# Fitting a nanobody to a cupin surface

The binder covers a patch of β-strands and neighbouring loops on its target, a cupin domain-containing protein from Eubacteriales. The binder is a nanobody: its CDR2 loop and the adjoining framework pair with one target strand through backbone hydrogen bonds, while CDR3 lies across the adjacent surface.

Target sequence: MIKKQEELKVTVTEKAKGGEGVFVNEHVLVGDEFFGKGRLYAKCKLAPGHSVGNHTHTGEMEVCYFLSGEGTVECDGVETKVKAGDVNLVNPGENHAVINTGNEDLVYMALILYA

Starting nanobody: EVQLVESGGGLVQPGGSLRLSCAASGRTESLYEMAWFRQAPGQEREFVAGIEFEYGSLLYADSVRGRFTNSRDNSKNTLYLQMNSLRAEDTAVYYCAAGEDEDYFSSPGDDGVDYWGQGTLVTVSS

Predicted starting complex, target first:
């Protein structure tokens, strides 16, 4: 089957995980399409200054694969700049925040798999 | 065990407003999230709006953003959905949902729902 982009479900989260502004997800997979193996596969967008606040993944992992823009990932108080092509891998029990510290939309693919 | 009771459904004209309530009772301290889903005749149930309790994040389906506002009262046991600028396509049975699992707001599916209410009907027609 083919999913056309305009048919994808889109959600908007305000102050995601205690962050700033708006976090937009264009969902690639939803519901039973995960076969119980995960809960997120989406193209994510943060406008400049917007963020997903620091949070911990328990019993799951997350990959953020950055596609465009520039941003900052925070883990345990340590900030690391990220750009297109970079990957933030969050193992079970680890934390991160994702902040658009650039001047354009920060766009990335996010995948959450259960451990 | 948690029980969810919805109220506030009814008949409203296009462009009108309605406020839904969901009262949670029982072992509510175990909940990580609450949300609204809806199901129109002949359609699959779809996510409408949610709130997670640890951080206070508010999640909306794009189709309702700017028209619907999810909120939680001081007791943390009652979830409200303020629905403004209602349209015919908003006609559905609205279900309150709650989850005890931390993975609630990353996907708009119902996979993480542990408790469902019985639903309240909203009809938008002239």
């Amino acid at each position: 089957m083919i999913k056309k982009q305009e048919e994808l479900k889109v959600t908007v989260t305000e102050k995601a995980k205690g962050g700033e502004g708006v976090f937009v997800n264009e969902h690639v997979l939803v519901g039973d399409e995960f076969f119980g193996k995960g809960r997120l596969y989406a193209k994510c967008k943060l406008a400049p200054g917007h963020s997903v606040g620091n949070h911990t993944h328990t019993g799951e992992m997350e990959v953020c694969y950055f596609l465009s823009g520039e941003g900052t990932v925070e883990c345990d108080g340590v900030e690391t700049k990220v750009k297109a092509g970079d990957v933030n891998l969050v193992n079970p029990g680890e934390n991160h925040a994702v902040i658009n510290t650039g001047n354009e939309d920060l766009v990335y693919m996010a995948l959450i798999l259960y451990a | 065990e948690v029980q969810l009771v919805e109220s506030g459904g009814g008949l409203v004209q296009p462009g009108g407003s309605l406020r839904l309530s969901c009262a949670a009772s029982g072992r509510t301290e175990s909940l990580y999230e609450m949300a609204w889903f809806r199901q129109a005749p002949g359609q699959e149930r779809e996510f409408v709006a949610g709130i997670e309790f640890e951080y206070g994040s508010l999640l909306y389906a794009d189709s309702v953003r700017g028209r619907f506002t999810n909120s939680r009262d001081n007791s943390k046991n009652t979830l409200y959905l303020q629905m403004n600028s209602l349209r015919a396509e908003d006609t559905a049975v609205y279900y309150c949902a709650a989850g005890e699992d931390e993975d609630y707001f990353s996907s708009p599916g119902d996979d993480g729902v542990d408790y469902w209410g019985q639903g309240t009907l909203v009809t938008v027609s002239s």

Residues are numbered sequentially along each chain, not by an antibody scheme. All structures and binding effects here are computed predictions, not laboratory measurements. Each design makes one or more swaps in the baseline, the best binder so far, and is compared with it.

## CDR2 and CDR3 against the target

Would Tyr55→Phe and Ser57→Tyr hurt how this binder sticks to the target? Yes, they are predicted to hurt badly. In the baseline, binder Tyr55 rests against target Lys17 and His55, and binder Ser57 hydrogen-bonds to the backbone of target Lys15 and Lys17. The variant cannot be placed reliably, so its contacts are unknown. A tyrosine may be too bulky to replace a serine so close to the target's backbone, but either swap could be responsible. Both are dropped.

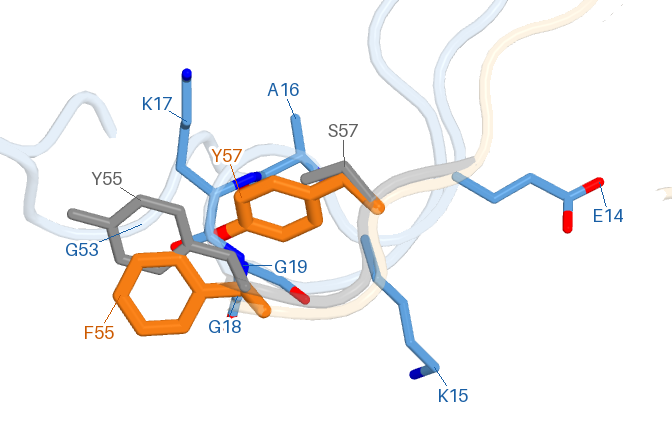
Tyr55→Phe and Ser57→Tyr are laid onto the earlier pose near target Lys15 and Lys17, with old side chains gray, new ones orange and target residues blue. In every panel, a dashed line is a polar contact in that particular model; the text follows the consensus of the predictions, so the two can differ.

Were the binder to carry Ser107→Gly, how would it fare against the baseline? Likely better, and the swap is kept. This CDR3 serine brushes target His27, Leu29, Val30, Gly31, Phe34 and Arg39, whereas glycine grazes only His27. Glycine may remove a poorly accommodated hydroxyl from a partly nonpolar patch, or let the loop bend more easily.

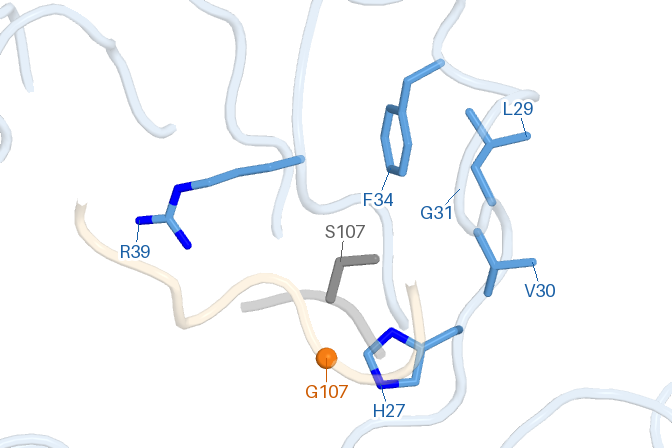
Ser107→Gly is shown with target His27, Val30, Phe34 and Arg39.

Will the target be bound less tightly after Leu58→Lys and Asp101→Arg? No, it is predicted to be bound more tightly, and both swaps join the baseline. In CDR2, position 58 keeps its backbone hydrogen bond with target Glu14, against which binder Tyr60 now settles. In CDR3, Arg101 just reaches target Tyr114, where aspartate has no lasting contact. A positive charge near target Glu14 plausibly helps, though no salt bridge appears and the two swaps' effects cannot be separated.

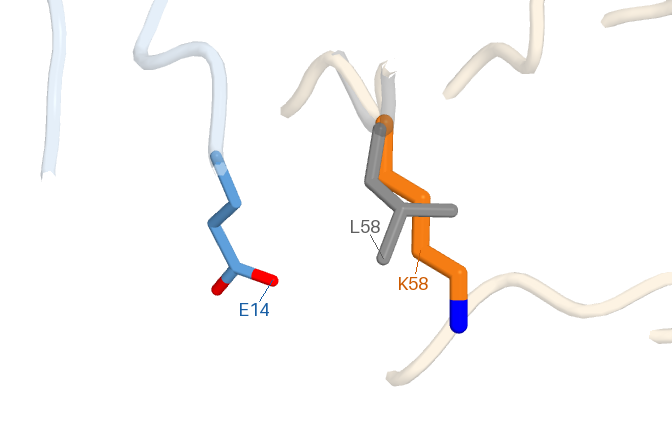
Leu58→Lys is shown beside target Glu14.

Does the variant with Glu100→Arg and Ser106→Glu weaken or strengthen the association? It is predicted to do neither, so the baseline stands. At CDR3 position 106, a hydrogen bond to target Arg39 gives way to salt bridges with target Lys17 and Arg39. Binder position 100 has no stable contact either way. The new bridges may only repay the cost of pulling charges from water, or the other swap may offset them.

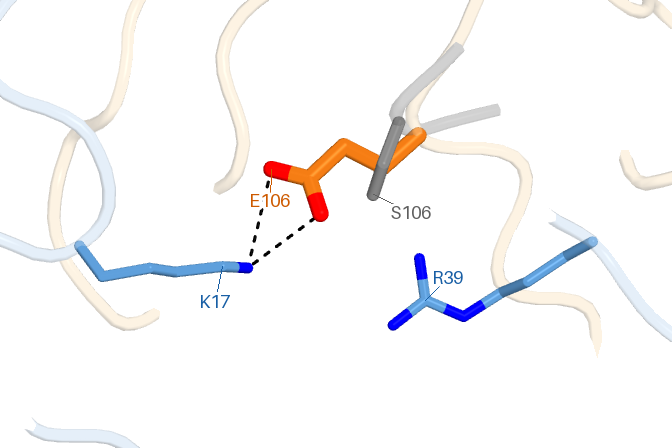
Ser106→Glu is shown with target Lys17 and Arg39.

Would Ser57→Thr, Lys58→Gly and Tyr104→Arg hurt binding? Yes, the predicted loss is large, and none is kept. In the baseline, binder Ser57 and Lys58 hydrogen-bond to the backbone of target Lys17 and Glu14 respectively, and binder Tyr104 skims target Tyr114. No trustworthy arrangement emerges for the variant. Glycine could loosen the paired strand and threonine could crowd the target's loop, but neither idea is tested alone.

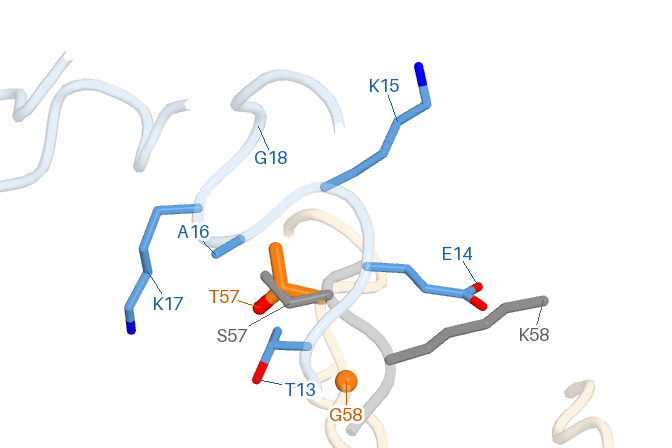
Ser57→Thr and Lys58→Gly are laid onto the earlier pose along target Thr13 to Gly18.

## Across the three CDR loops

With Glu29→Ser, how would the binder compare with the baseline? Likely on par, so the swap is not carried forward. Neither side chain at this CDR1 position holds a contact with the target, which probably explains the indifference. Elsewhere, binder Ser106 gains a hydrogen bond to the backbone of target Arg39, without evident benefit.

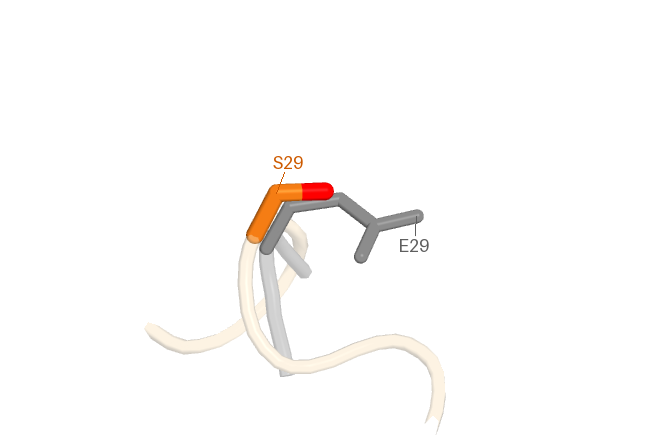
Glu29→Ser is shown with no target residue close enough to draw.

Will Pro108→Ser and Gly109→Arg leave the target less tightly bound? Yes, looser binding is expected, and both are dropped. In CDR3, Pro108 nestles against target Lys9, Thr11, His27 and Val30, while serine merely grazes Lys9. Binder Gly109 only brushes target Gly31, while arginine lies against target Arg39 and hydrogen-bonds to target Tyr114 and the Gly38 backbone. These gains may not repay the loss of proline's rigid, nonpolar ring. Binder Asp111 also ends up near the like-charged target Asp32.

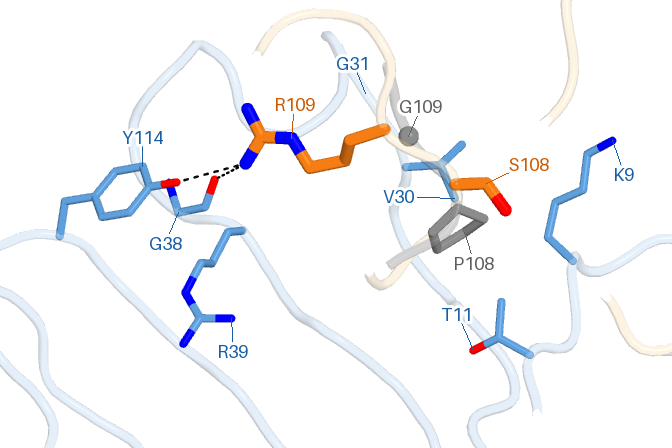
Pro108→Ser and Gly109→Arg are shown with target Lys9, Thr11, Val30, Arg39 and Tyr114.

Does Tyr55→Thr weaken or strengthen the association? It weakens it in the prediction, so tyrosine stays. Threonine keeps this CDR2 position's contact with target Lys17 but loses target His55. Binder Tyr60 and Asp111 also lose their packing against target Glu14 and Gly31 respectively. A new salt bridge from binder Glu52 to target Lys17 does not compensate, suggesting that the aromatic ring's reach matters.

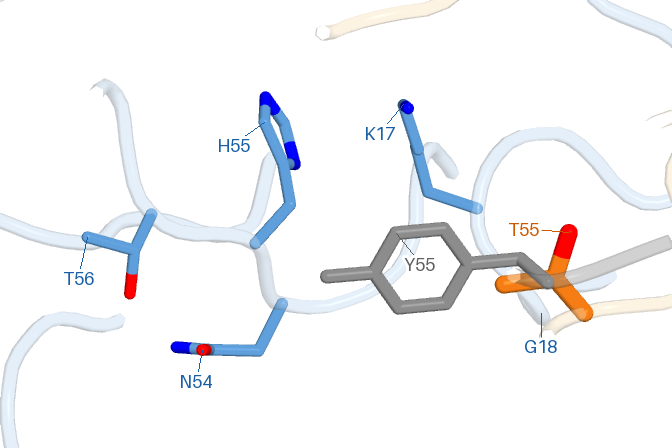
Tyr55→Thr is shown with target Lys17, Asn54 and His55.

Would Lys58→His hurt the binder's hold? Yes, it is predicted to, and lysine stays. The backbone hydrogen bond with target Glu14 survives, so the contacts do not explain the loss. One possibility is that histidine, mostly uncharged at neutral pH, complements that glutamate less well.

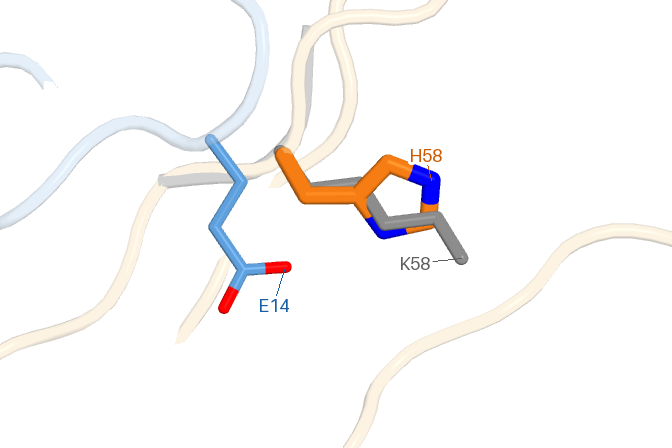
Lys58→His is shown beside target Glu14.

## CDR3 and its surroundings

Were the binder to carry Tyr104→Asp, how would it fare? Likely level with the baseline, which is retained. This CDR3 position trades a faint touch on target Tyr114 for a salt bridge with target Lys17. Surface charges are already well solvated, so pairing them may bring little net reward.

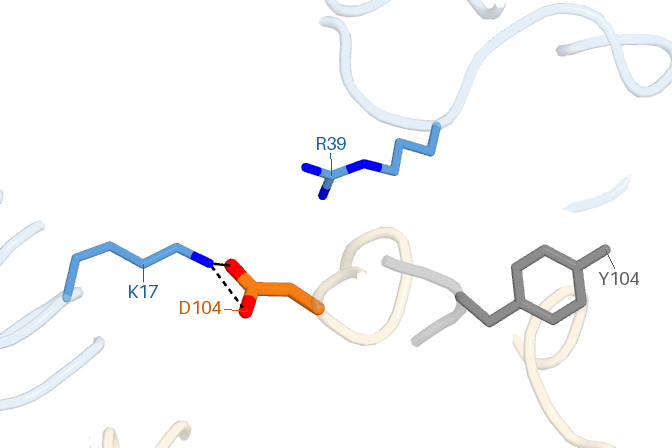
Tyr104→Asp is shown near target Lys17 and Arg39, with the old binder laid onto the new pose.

Will the target be held less tightly after Gly107→Ser and Asp111→Pro? Yes, the modelled hold is weaker, and neither is kept. The restored serine lightly touches target Arg39 as well as His27, and binder position 111 shifts its packing from target Gly31 to Tyr114. Serine's earlier showing against glycine suggests it contributes to the loss, while proline's own effect is unclear.

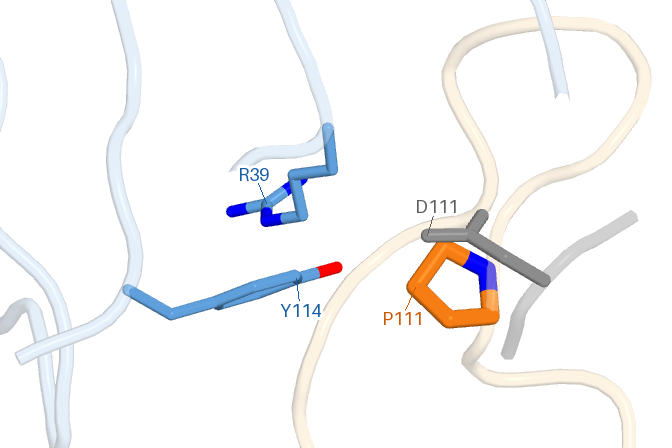
Asp111→Pro is shown near target Arg39 and Tyr114, with the old binder laid onto the new pose.

Does combining Glu54→Lys, Ser106→Glu and Gly109→Thr weaken or strengthen the association? It is predicted to strengthen it, and all three enter the baseline. Binder position 106 exchanges its hydrogen bond to target Arg39 for a salt bridge. Position 54 in CDR2 still lacks a lasting contact, and position 109 in CDR3 still only grazes target Gly31.

Meanwhile, binder Pro108 loses its packing against target Lys9 and Val30, and binder Asp111 leaves target Gly31 and sits near the like-charged Asp32. The contacts therefore explain the gain poorly. The salt bridge may help, but Ser106→Glu brings no predicted gain when paired with Glu100→Arg, so it cannot simply take the credit.

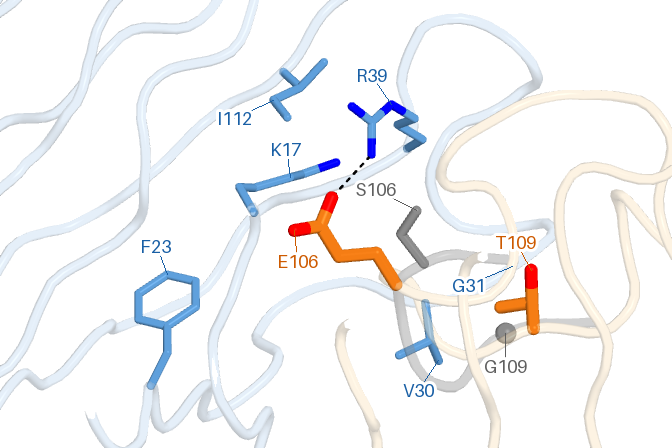
Ser106→Glu and Gly109→Thr are shown with target Lys17, Val30, Gly31 and Arg39.

## Around the target's Lys17 and Arg39

Would Glu100→Arg and Gly112→Leu hurt how the binder sticks? Yes, they are expected to, and both are dropped. Neither original CDR3 residue has a stable target contact. Arginine gains none, and leucine only skims target Arg39 and Tyr114. Binder Glu106 adds a salt bridge to target Lys17, so the contacts offer no clear cause. The loop may need glycine's flexibility.

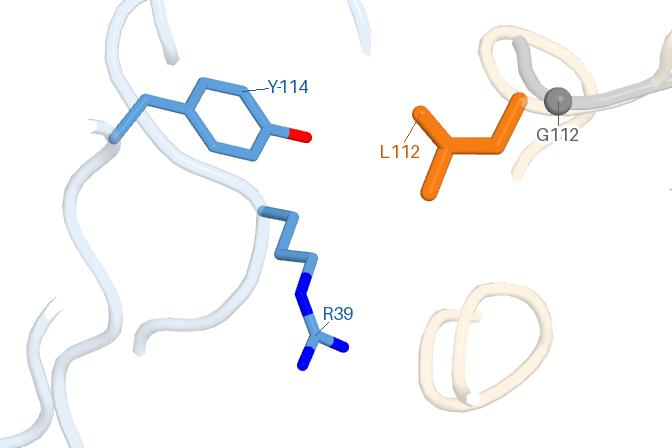
Gly112→Leu is shown near target Arg39 and Tyr114.

How would a binder carrying Leu59→Trp and Asp103→Glu fare against the baseline? Likely far worse, so neither is adopted. In CDR2, tryptophan rests on target Thr13 as leucine does. In CDR3, glutamate keeps aspartate's salt bridges with target Lys17 and Arg39 and its backbone hydrogen bond to Arg39. However, its packing moves from Arg39 to Lys17, and its charge approaches target Glu60.

Elsewhere, binder Glu106 gains a bridge to target Lys17, and binder Pro108 regains target Val30. Charge repulsion or tryptophan's bulk could contribute, but the contacts do not clearly account for so large a loss.

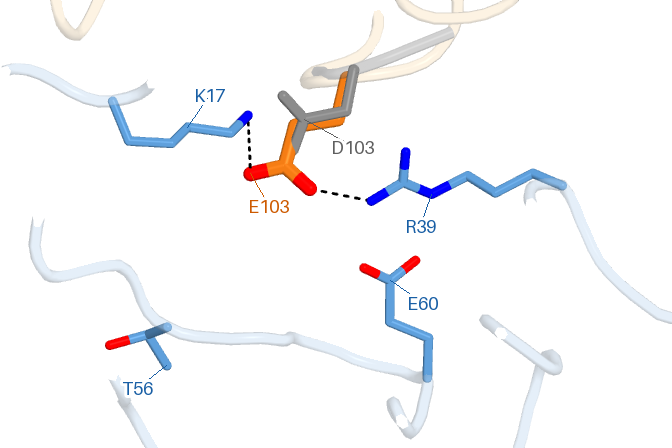
Asp103→Glu is shown with target Lys17, Arg39, Thr56 and Glu60.

Will the target be bound less tightly after Tyr32→Lys and Gly112→Leu? Yes, weaker binding is predicted, and the baseline stands. Neither the CDR1 nor the CDR3 position engages the target steadily, before or after. Binder Tyr55 loses target His55 while binder Glu106 gains a bridge to target Lys17, hinting at an indirect effect on loop shape. Both designs containing Leu112 fare worse, though it is never tested alone.

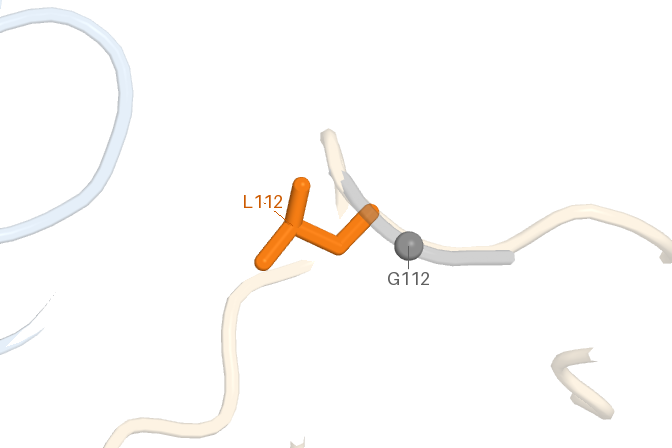
Gly112→Leu is shown with no target residue near enough to draw.

## The whole interface

The best design carries Glu54→Lys, Leu58→Lys, Asp101→Arg, Ser106→Glu, Ser107→Gly and Gly109→Thr. It is predicted to bind far better than the starting nanobody, and its interface is modelled with confidence.

Final nanobody: EVQLVESGGGLVQPGGSLRLSCAASGRTESLYEMAWFRQAPGQEREFVAGIEFKYGSKLYADSVRGRFTNSRDNSKNTLYLQMNSLRAEDTAVYYCAAGEREDYFEGPTDDGVDYWGQGTLVTVSS

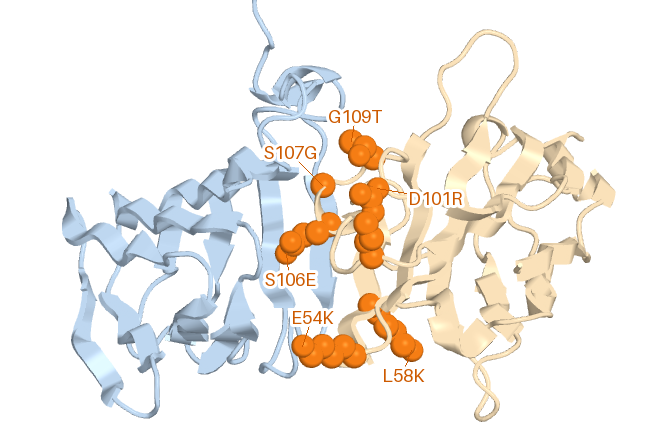
The final complex is shown with the target pale blue, the binder pale orange and side chains that differ from the start as orange spheres.

Along the target strand, the predictions favor backbone pairing of binder Lys58, Tyr60 and Asp62 with target Glu14, Val12 and Val10, supported by binder Leu59 on target Thr13 and binder Arg65 on target Val12. In CDR2 they prefer lysine to histidine at 58, a tyrosine at 55 that spans target Lys17 and His55, and probably a small hydrogen-bonding serine at 57.

In CDR3, the favored design sets acidic Asp103 against target Lys17 and Arg39, and Glu106 against that same arginine. It has glycine at 107, followed by Pro108 resting on target Thr11 and His27.

The predictions argue against threonine at binder position 55 and serine at 107. On the weaker evidence of combined swaps, they also discourage replacing binder Ser57, Pro108 or Gly112, or enlarging Leu59 and Asp103 together. Extra salt bridges to target Lys17 repeatedly appear without a predicted gain, so they are a poor reason to give up existing packing.